The target was a ketoreductase (KR) domain-containing protein from Aspergillaceae.

Target sequence: MSNTSHDFIPDLTGKVAIVTGGHTGLGFGTSIELAKHGARVYIASRSGTEFKAAERDILSECPDADVRFLMLDLADLNNVREAAKMFAQ

Starting minibinder sequence: PEYSEEEIEELADALLSILKSIDVALFDFVFELDEAEEFAEAFAERLGEEPAVFPPPEDGEEYRVFIFEIGDGVKVEFYADGERFSAFFSFEED

Predicted starting complex, target first:
Amino acid sequence: MSNTSHDFIPDLTGKVAIVTGGHTGLGFGTSIELAKHGARVYIASRSGTEFKAAERDILSECPDADVRFLMLDLADLNNVREAAKMFAQ
Amino acid sequence: PEYSEEEIEELADALLSILKSIDVALFDFVFELDEAEEFAEAFAERLGEEPAVFPPPEDGEEYRVFIFEIGDGVKVEFYADGERFSAFFSFEED
């Protein structure tokens, strides 16, 4: 009943996800599982270098994954506002 | 980075705006413990949910855990940890 995390992930085709820290740790695993279920996954980090490494690993396991880099620095409110504008459209 | 009360409100507003445009979110960030609680309250007020806070995983260690439920038929729970990110989400059926 409560052992349901990845087993309950529905088809996410056409859905959008954002994962901060999605390049490492549990965030990386989350990013892969969401992408395997068809989601467009924005891996949010302060550095494109970390994204490129994660992207490479994810595409190695799931070649059809749709992963994107999102520059998101929660200590920079202007950056957060810009990200909000991008998704509002 | 330290946030003023006004900045915490602006952060909550902006992140909520992002959440309204996406289906799954996992946010992690590091606050001082007092700021983390203040942010969780501001964010929960805007979502109409109450955050759950787990007890510290280890004694003497600074940690931050946020749990938010997004009430649109998909329950998303995520955690933030100052040294370690722990994140999972759960989709309710229906």

All structures and binding effects here were predicted from computer models of the interface, and none was measured.

## Design 1

Glu10→Ser + Asp23→Ile was predicted to weaken binding relative to the starting binder, which remained the template. The swaps removed two negative charges, one in the binder's first helix and one in a loop. Neither sequence had a reliable placement on the target, so contacts could not explain the difference.

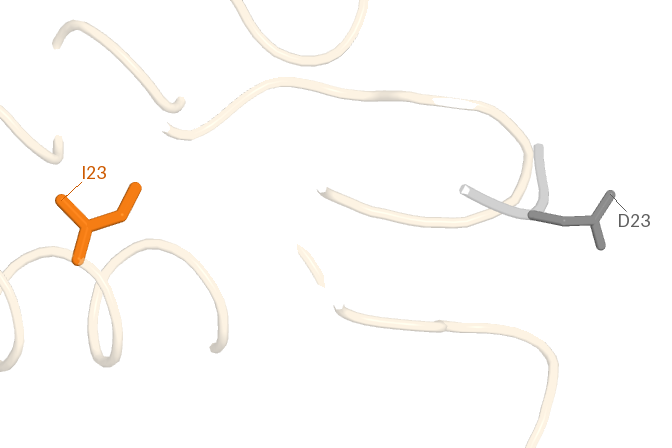
Asp23→Ile, with the old binder overlaid on the new pose, the old side chain gray and the new one orange; target residues, blue in close-ups, are too distant to appear. Throughout, dashed lines are the polar contacts of just the one model drawn; the text follows the consensus of the predictions, so the two can differ.

## Design 2

Predicted affinity decreased with Tyr3→Ala. The swap took an aromatic ring and a hydrogen-bonding hydroxyl from the binder's N-terminal loop. Either might have mattered, but the pose was uncertain before and after. Tyr3 was kept.

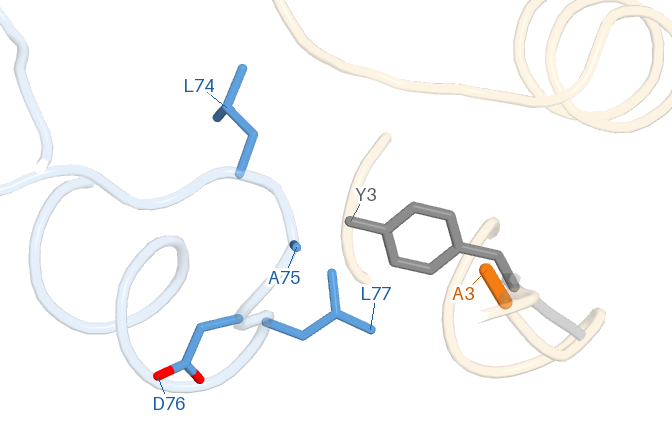
Tyr3→Ala with target Leu74, Ala75, Asp76 and Leu77.

## Design 3

Phe29→Val left predicted binding about unchanged and was not adopted. A smaller hydrophobic residue seemed able to stand in for the ring on the binder's first strand, though neither version docked reliably.

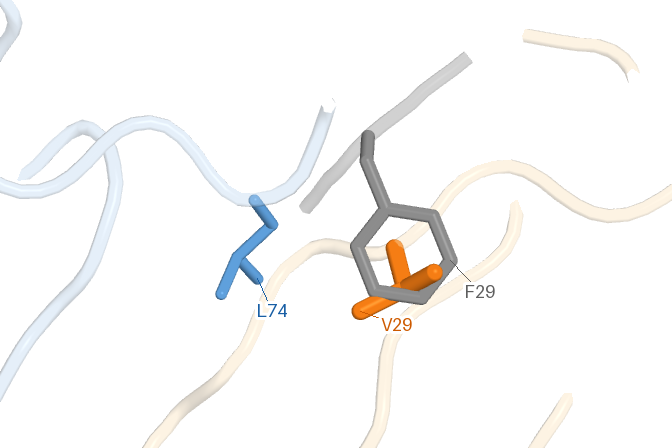
Phe29→Val with target Leu74.

## Design 4

Leu11→Asn was predicted to impair binding, so Leu11 stayed. With no dependable pose, the cause could only be inferred: asparagine is polar and a poorer helix former, and may have cost the first helix some packing or stability.

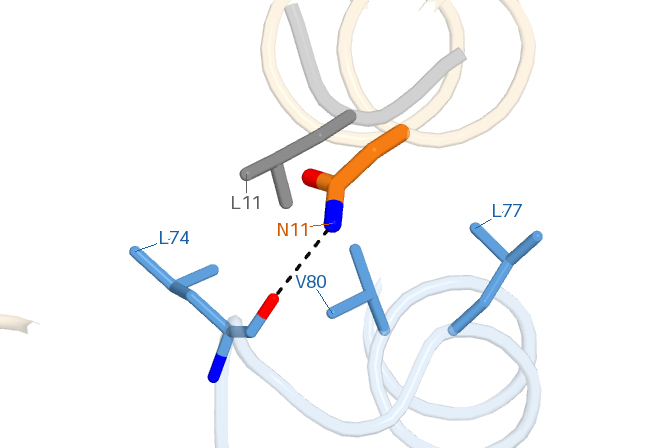
Leu11→Asn with target Leu74, Leu77 and Val80.

## Design 5

Phe29→Asn gave a predicted loss and was dropped. The placement was again unresolved. Since valine had been tolerated here and the similarly sized asparagine was not, hydrophobic character probably mattered more than the ring itself.

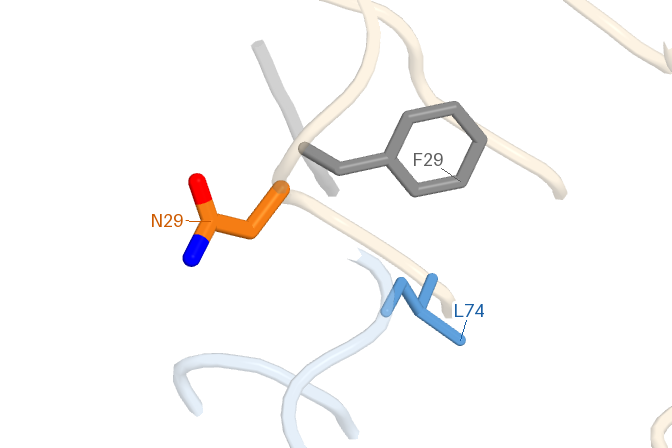
Phe29→Asn with target Leu74.

## Design 6

With Ala80→Arg, predicted affinity increased, and this design became the template. The binder now took a defined pose, yet its Arg80, on the third strand, made no consistent contact with the target. The effect may have been indirect, perhaps through the fold or charge of this very acidic binder.

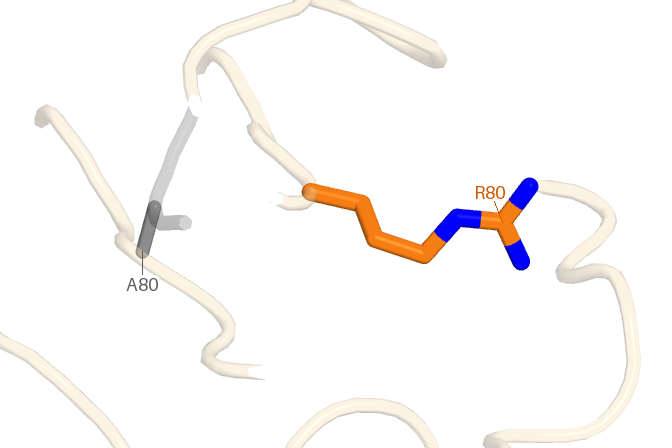
Ala80→Arg, with the old binder overlaid on the new pose and no target residue near enough to draw.

## Design 7

Phe27→Ala sharply reduced predicted binding. In the template, this first-strand ring had packed against target Ile18. With alanine the defined pose was lost, suggesting that a methyl group was too small to cover that hydrophobic surface. Phe27 was retained.

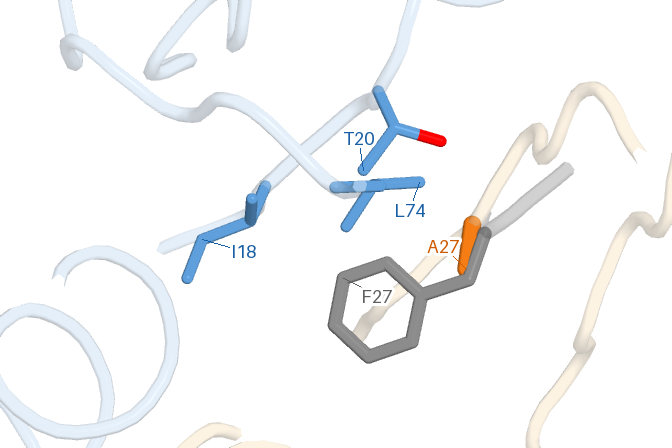
Phe27→Ala with target Ile18, Thr20 and Leu74.

## Design 8

Ala25→Phe + Ile70→Val was predicted to weaken binding and was set aside. Neither binder position, on the first and second strands respectively, had touched the target consistently, yet the pose became uncertain. The added ring may have crowded the first strand, or the shorter valine may have loosened the fold.

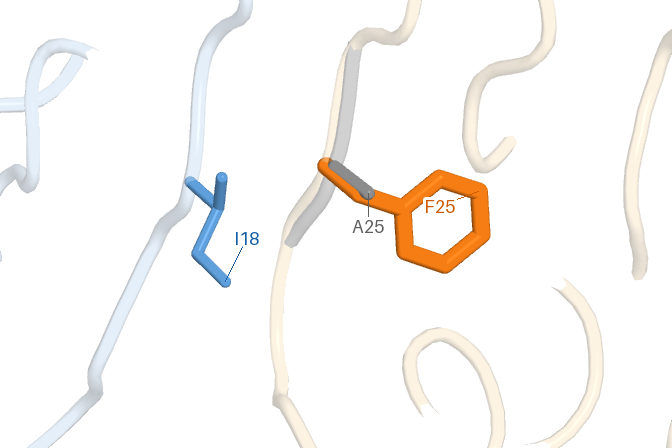
Ala25→Phe with target Ile18.

## Design 9

A large predicted loss followed Phe27→Lys + Phe29→Trp. The binder's Phe27 had rested on target Ile18 and its Phe29 on target Leu74, and the variant no longer docked reliably. A charge against a nonpolar surface or an oversized ring could each have been responsible. The template stood.

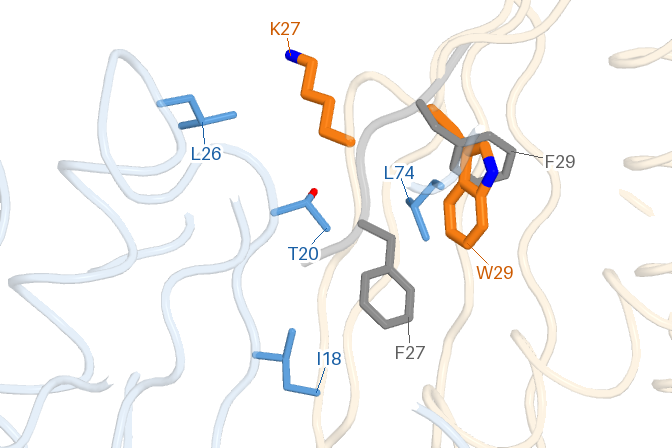
Phe27→Lys + Phe29→Trp, overlaid on the template's pose, with target Ile18, Thr20, Leu26 and Leu74.

## Design 10

Ile18→Trp + Phe27→Trp greatly decreased predicted affinity. The binder's own Ile18, in its first helix, had packed on the target's helical Ala83 and Ala84, while binder Phe27 lay against target Ile18. No clear pose survived. Both swaps were hydrophobic, so excess bulk at one or both sites was the likelier problem, and neither was kept.

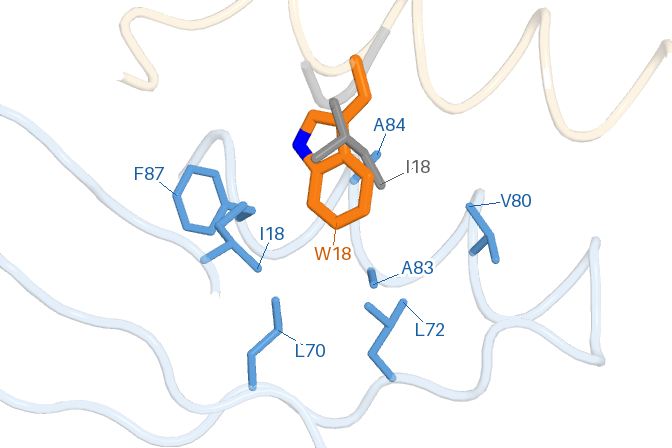
Binder Ile18→Trp with target Ile18, Leu70, Leu72, Val80, Ala83, Ala84 and Phe87.

## Design 11

Glu7→Trp + Ala14→Met was predicted to impair binding severely and was discarded. Along the binder's first helix, Glu7 had packed against target Leu77, and Ala14 had only grazed target Val80 and Ala84. The larger side chains may have pushed the two helices apart, but the pose was too uncertain to tell which swap mattered.

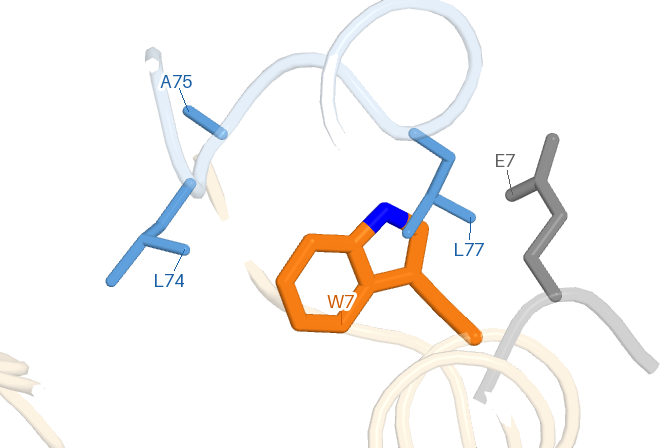
Glu7→Trp with target Leu74, Ala75 and Leu77.

## Design 12

Predicted binding fell steeply with Ala25→Gln. Binder Ala25 had no lasting target contact, so the loss of a reliable pose could not be traced to a missing side-chain interaction. Together with the earlier phenylalanine variant, this suggested that the site had little room. Alanine stayed.

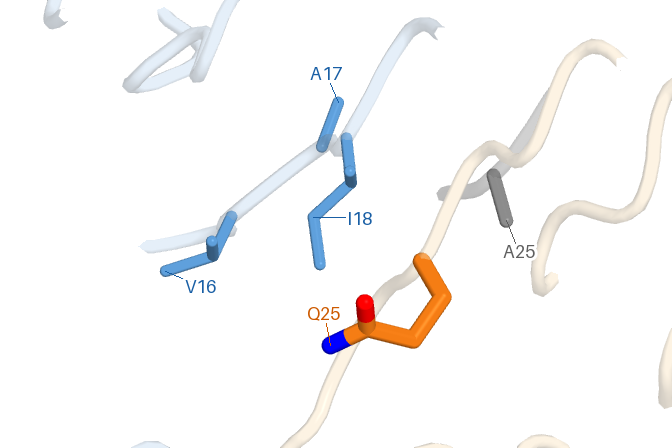
Ala25→Gln with target Val16, Ala17 and Ile18.

## Design 13

Glu10→Ser + Ala25→Asp brought a large predicted loss, leaving the template unchanged. Binder Glu10 had packed on target Leu77 and formed a salt bridge with target Arg81, which short, neutral serine could not reproduce. Aspartate also added size and charge at position 25, which had made no steady contact. The pose became unreliable, and either swap could have been the cause.

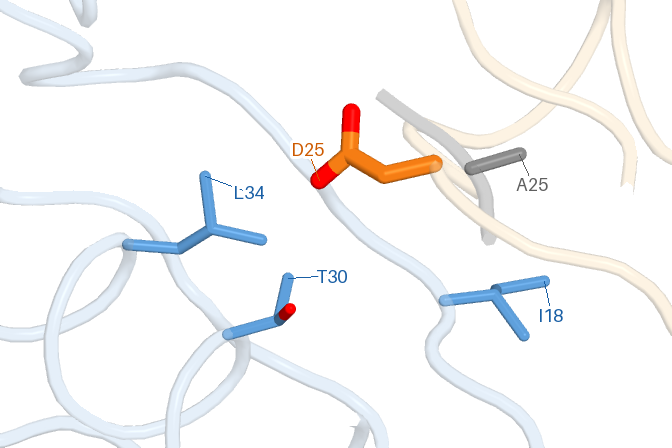
Ala25→Asp, overlaid on the template's pose, with target Ile18, Thr30 and Leu34.

## Design 14

Pro1→Ser + Ile22→Val was predicted to strengthen binding, and both swaps entered the template. Binder Pro1 had brushed target Ala75, whereas Ser1 made no regular contact. In the loop after the first helix, Ile22 had packed on target Ile18 and Phe87, and Val22 kept both while adding target Val16. The smaller side chain may have seated the loop more snugly, although it was not tested alone.

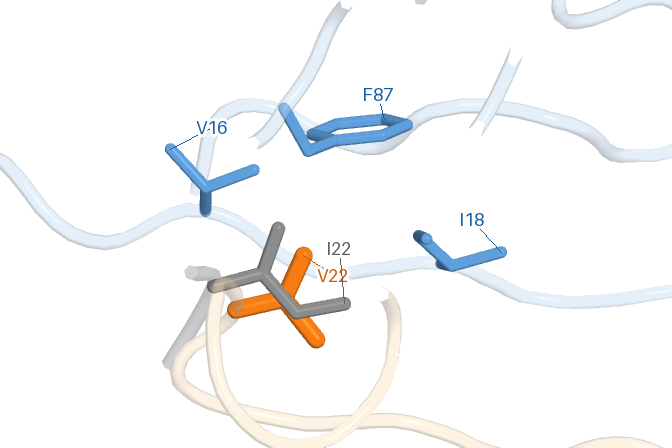
Ile22→Val with target Val16, Ile18 and Phe87.

## Design 15

Ala14→Leu + Phe29→Met improved predicted binding and was carried forward. Binder Ala14 had packed on target Val80, and leucine also reached target Arg81, plausibly filling space between the helices. Met29 kept the contact Phe29 had made with target Leu74, consistent with a need for a hydrophobic side chain rather than a ring.

The rest of the interface shifted too. Binder Ser21 gained a hydrogen bond to the backbone of target Phe87, binder Val24 packed on target Leu12, and the backbone of binder Leu26 hydrogen-bonded to target Thr20. Binder Phe27 lost contact with target Ile18 and Leu72. The predicted gain could not be assigned to either swap alone.

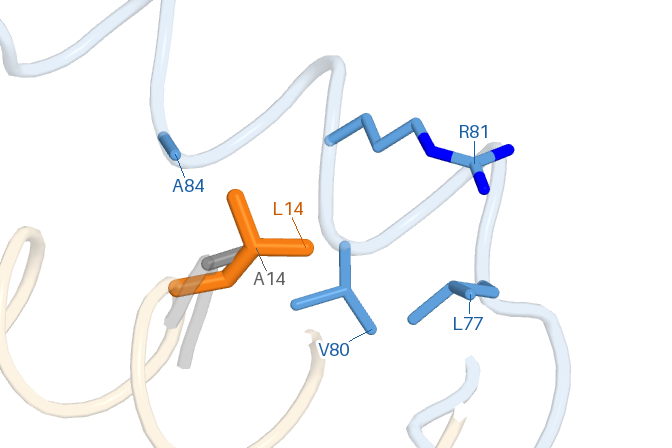
Ala14→Leu with target Leu77, Val80, Arg81 and Ala84.

## Design 16

Ser21→Asn + Asp34→Glu produced a predicted gain and became the template. At the end of the binder's first helix, Asn21 still packed on target Phe87 but lacked serine's hydrogen bond to its backbone. Position 34, in the second helix, had no steady target contact with either residue. The contacts therefore did not account for the result, though glutamate does generally suit helices better than aspartate.

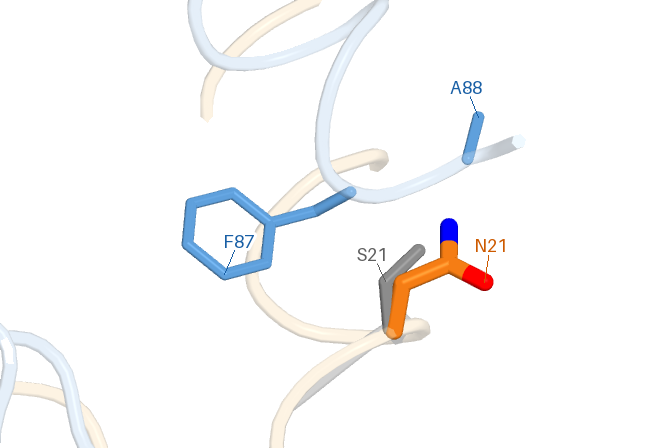
Ser21→Asn with target Phe87 and Ala88.

## Design 17

Val53→Ala reduced predicted binding, so valine was kept. This binder loop position made no consistent target contact before or after. Any effect presumably ran through the binder's own structure.

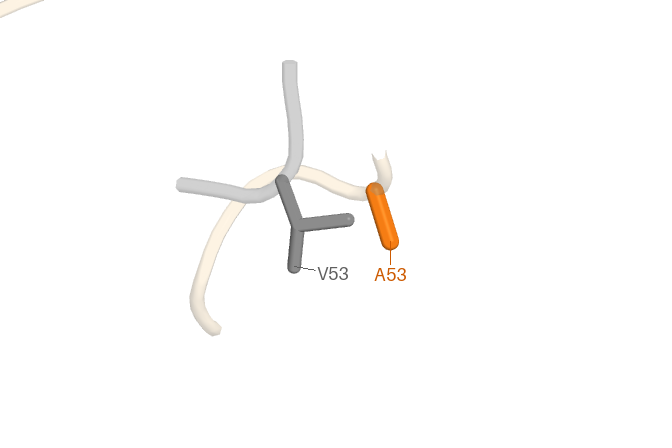
Val53→Ala, with no target residue close enough to draw.

## Design 18

Predicted binding was essentially unchanged by Ala52→Pro + Ser86→Asp, and the template was retained. The swaps sat in a binder loop and the fourth strand, and neither site engaged the target in either version, which fitted the neutral result.

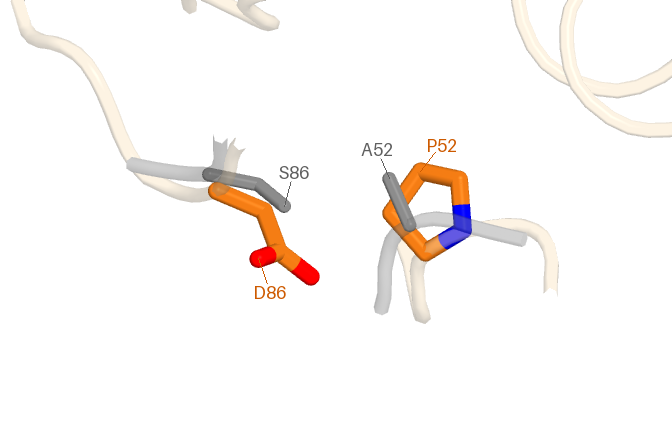
Ala52→Pro + Ser86→Asp, with no target residue in range.

## The final design and what the target favored

Design 16 was the best overall, with a confidently modelled interface and far stronger predicted binding than the start. It carried Pro1→Ser + Ala14→Leu + Ser21→Asn + Ile22→Val + Phe29→Met + Asp34→Glu + Ala80→Arg.

Final sequence: SEYSEEEIEELADLLLSILKNVDVALFDMVFELEEAEEFAEAFAERLGEEPAVFPPPEDGEEYRVFIFEIGDGVKVEFYRDGERFSAFFSFEED

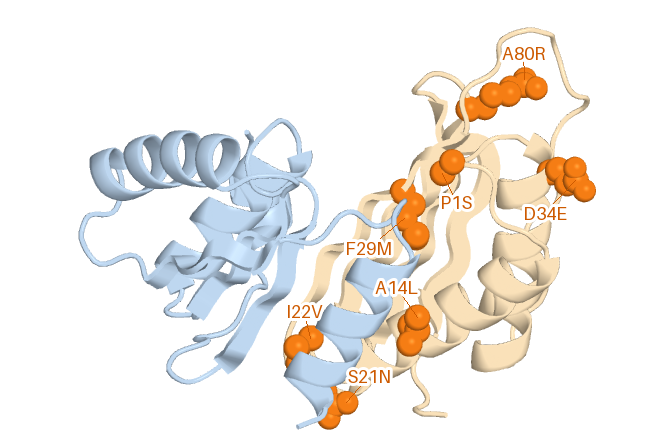
The whole final complex, with the target pale blue, the binder pale orange and side chains that differ from the start as orange spheres.

The predictions favored a binder that laid a helix along the target's helix from Leu77 to Phe87. Medium-sized aliphatic residues suited this face: binder Leu11 and Leu14 covered target Leu77 and Val80, and binder Ile18 met target Ala83 and Ala84. Binder Glu10 supplied a negative charge for target Arg81, while Glu7 leaned on target Leu77 and Asn21 on target Phe87. Ahead of the helix, binder Tyr3 packed on target Ala75 and Leu77 and hydrogen-bonded to the target backbone from Leu74 to Leu77, a likely reason to keep tyrosine.

The models also favored strand pairing, with binder Asp23, Val24 and Leu26 making backbone hydrogen bonds to target Val16, Ile18 and Thr20. Hydrophobic side chains flanked this pairing. Binder Val22 lay on target Val16, Ile18 and Phe87, Val24 on target Leu12, Ala17 and Leu34, and Leu26 on target Val19 and Thr30. Binder Phe27 and Met29 shared target Leu74. Every design that replaced Phe27 or Ala25 lost predicted affinity, so the predictions favored phenylalanine and a small residue there, respectively.

The predictions argued against polar residues at binder positions 11 and 29, and against trimming Tyr3 or Val53. They also disfavored tryptophan at the interface and removal of Glu10, though those were tried only in paired swaps. Binder Arg80 was favored despite having no steady target contact, so positions outside the interface deserved attention too.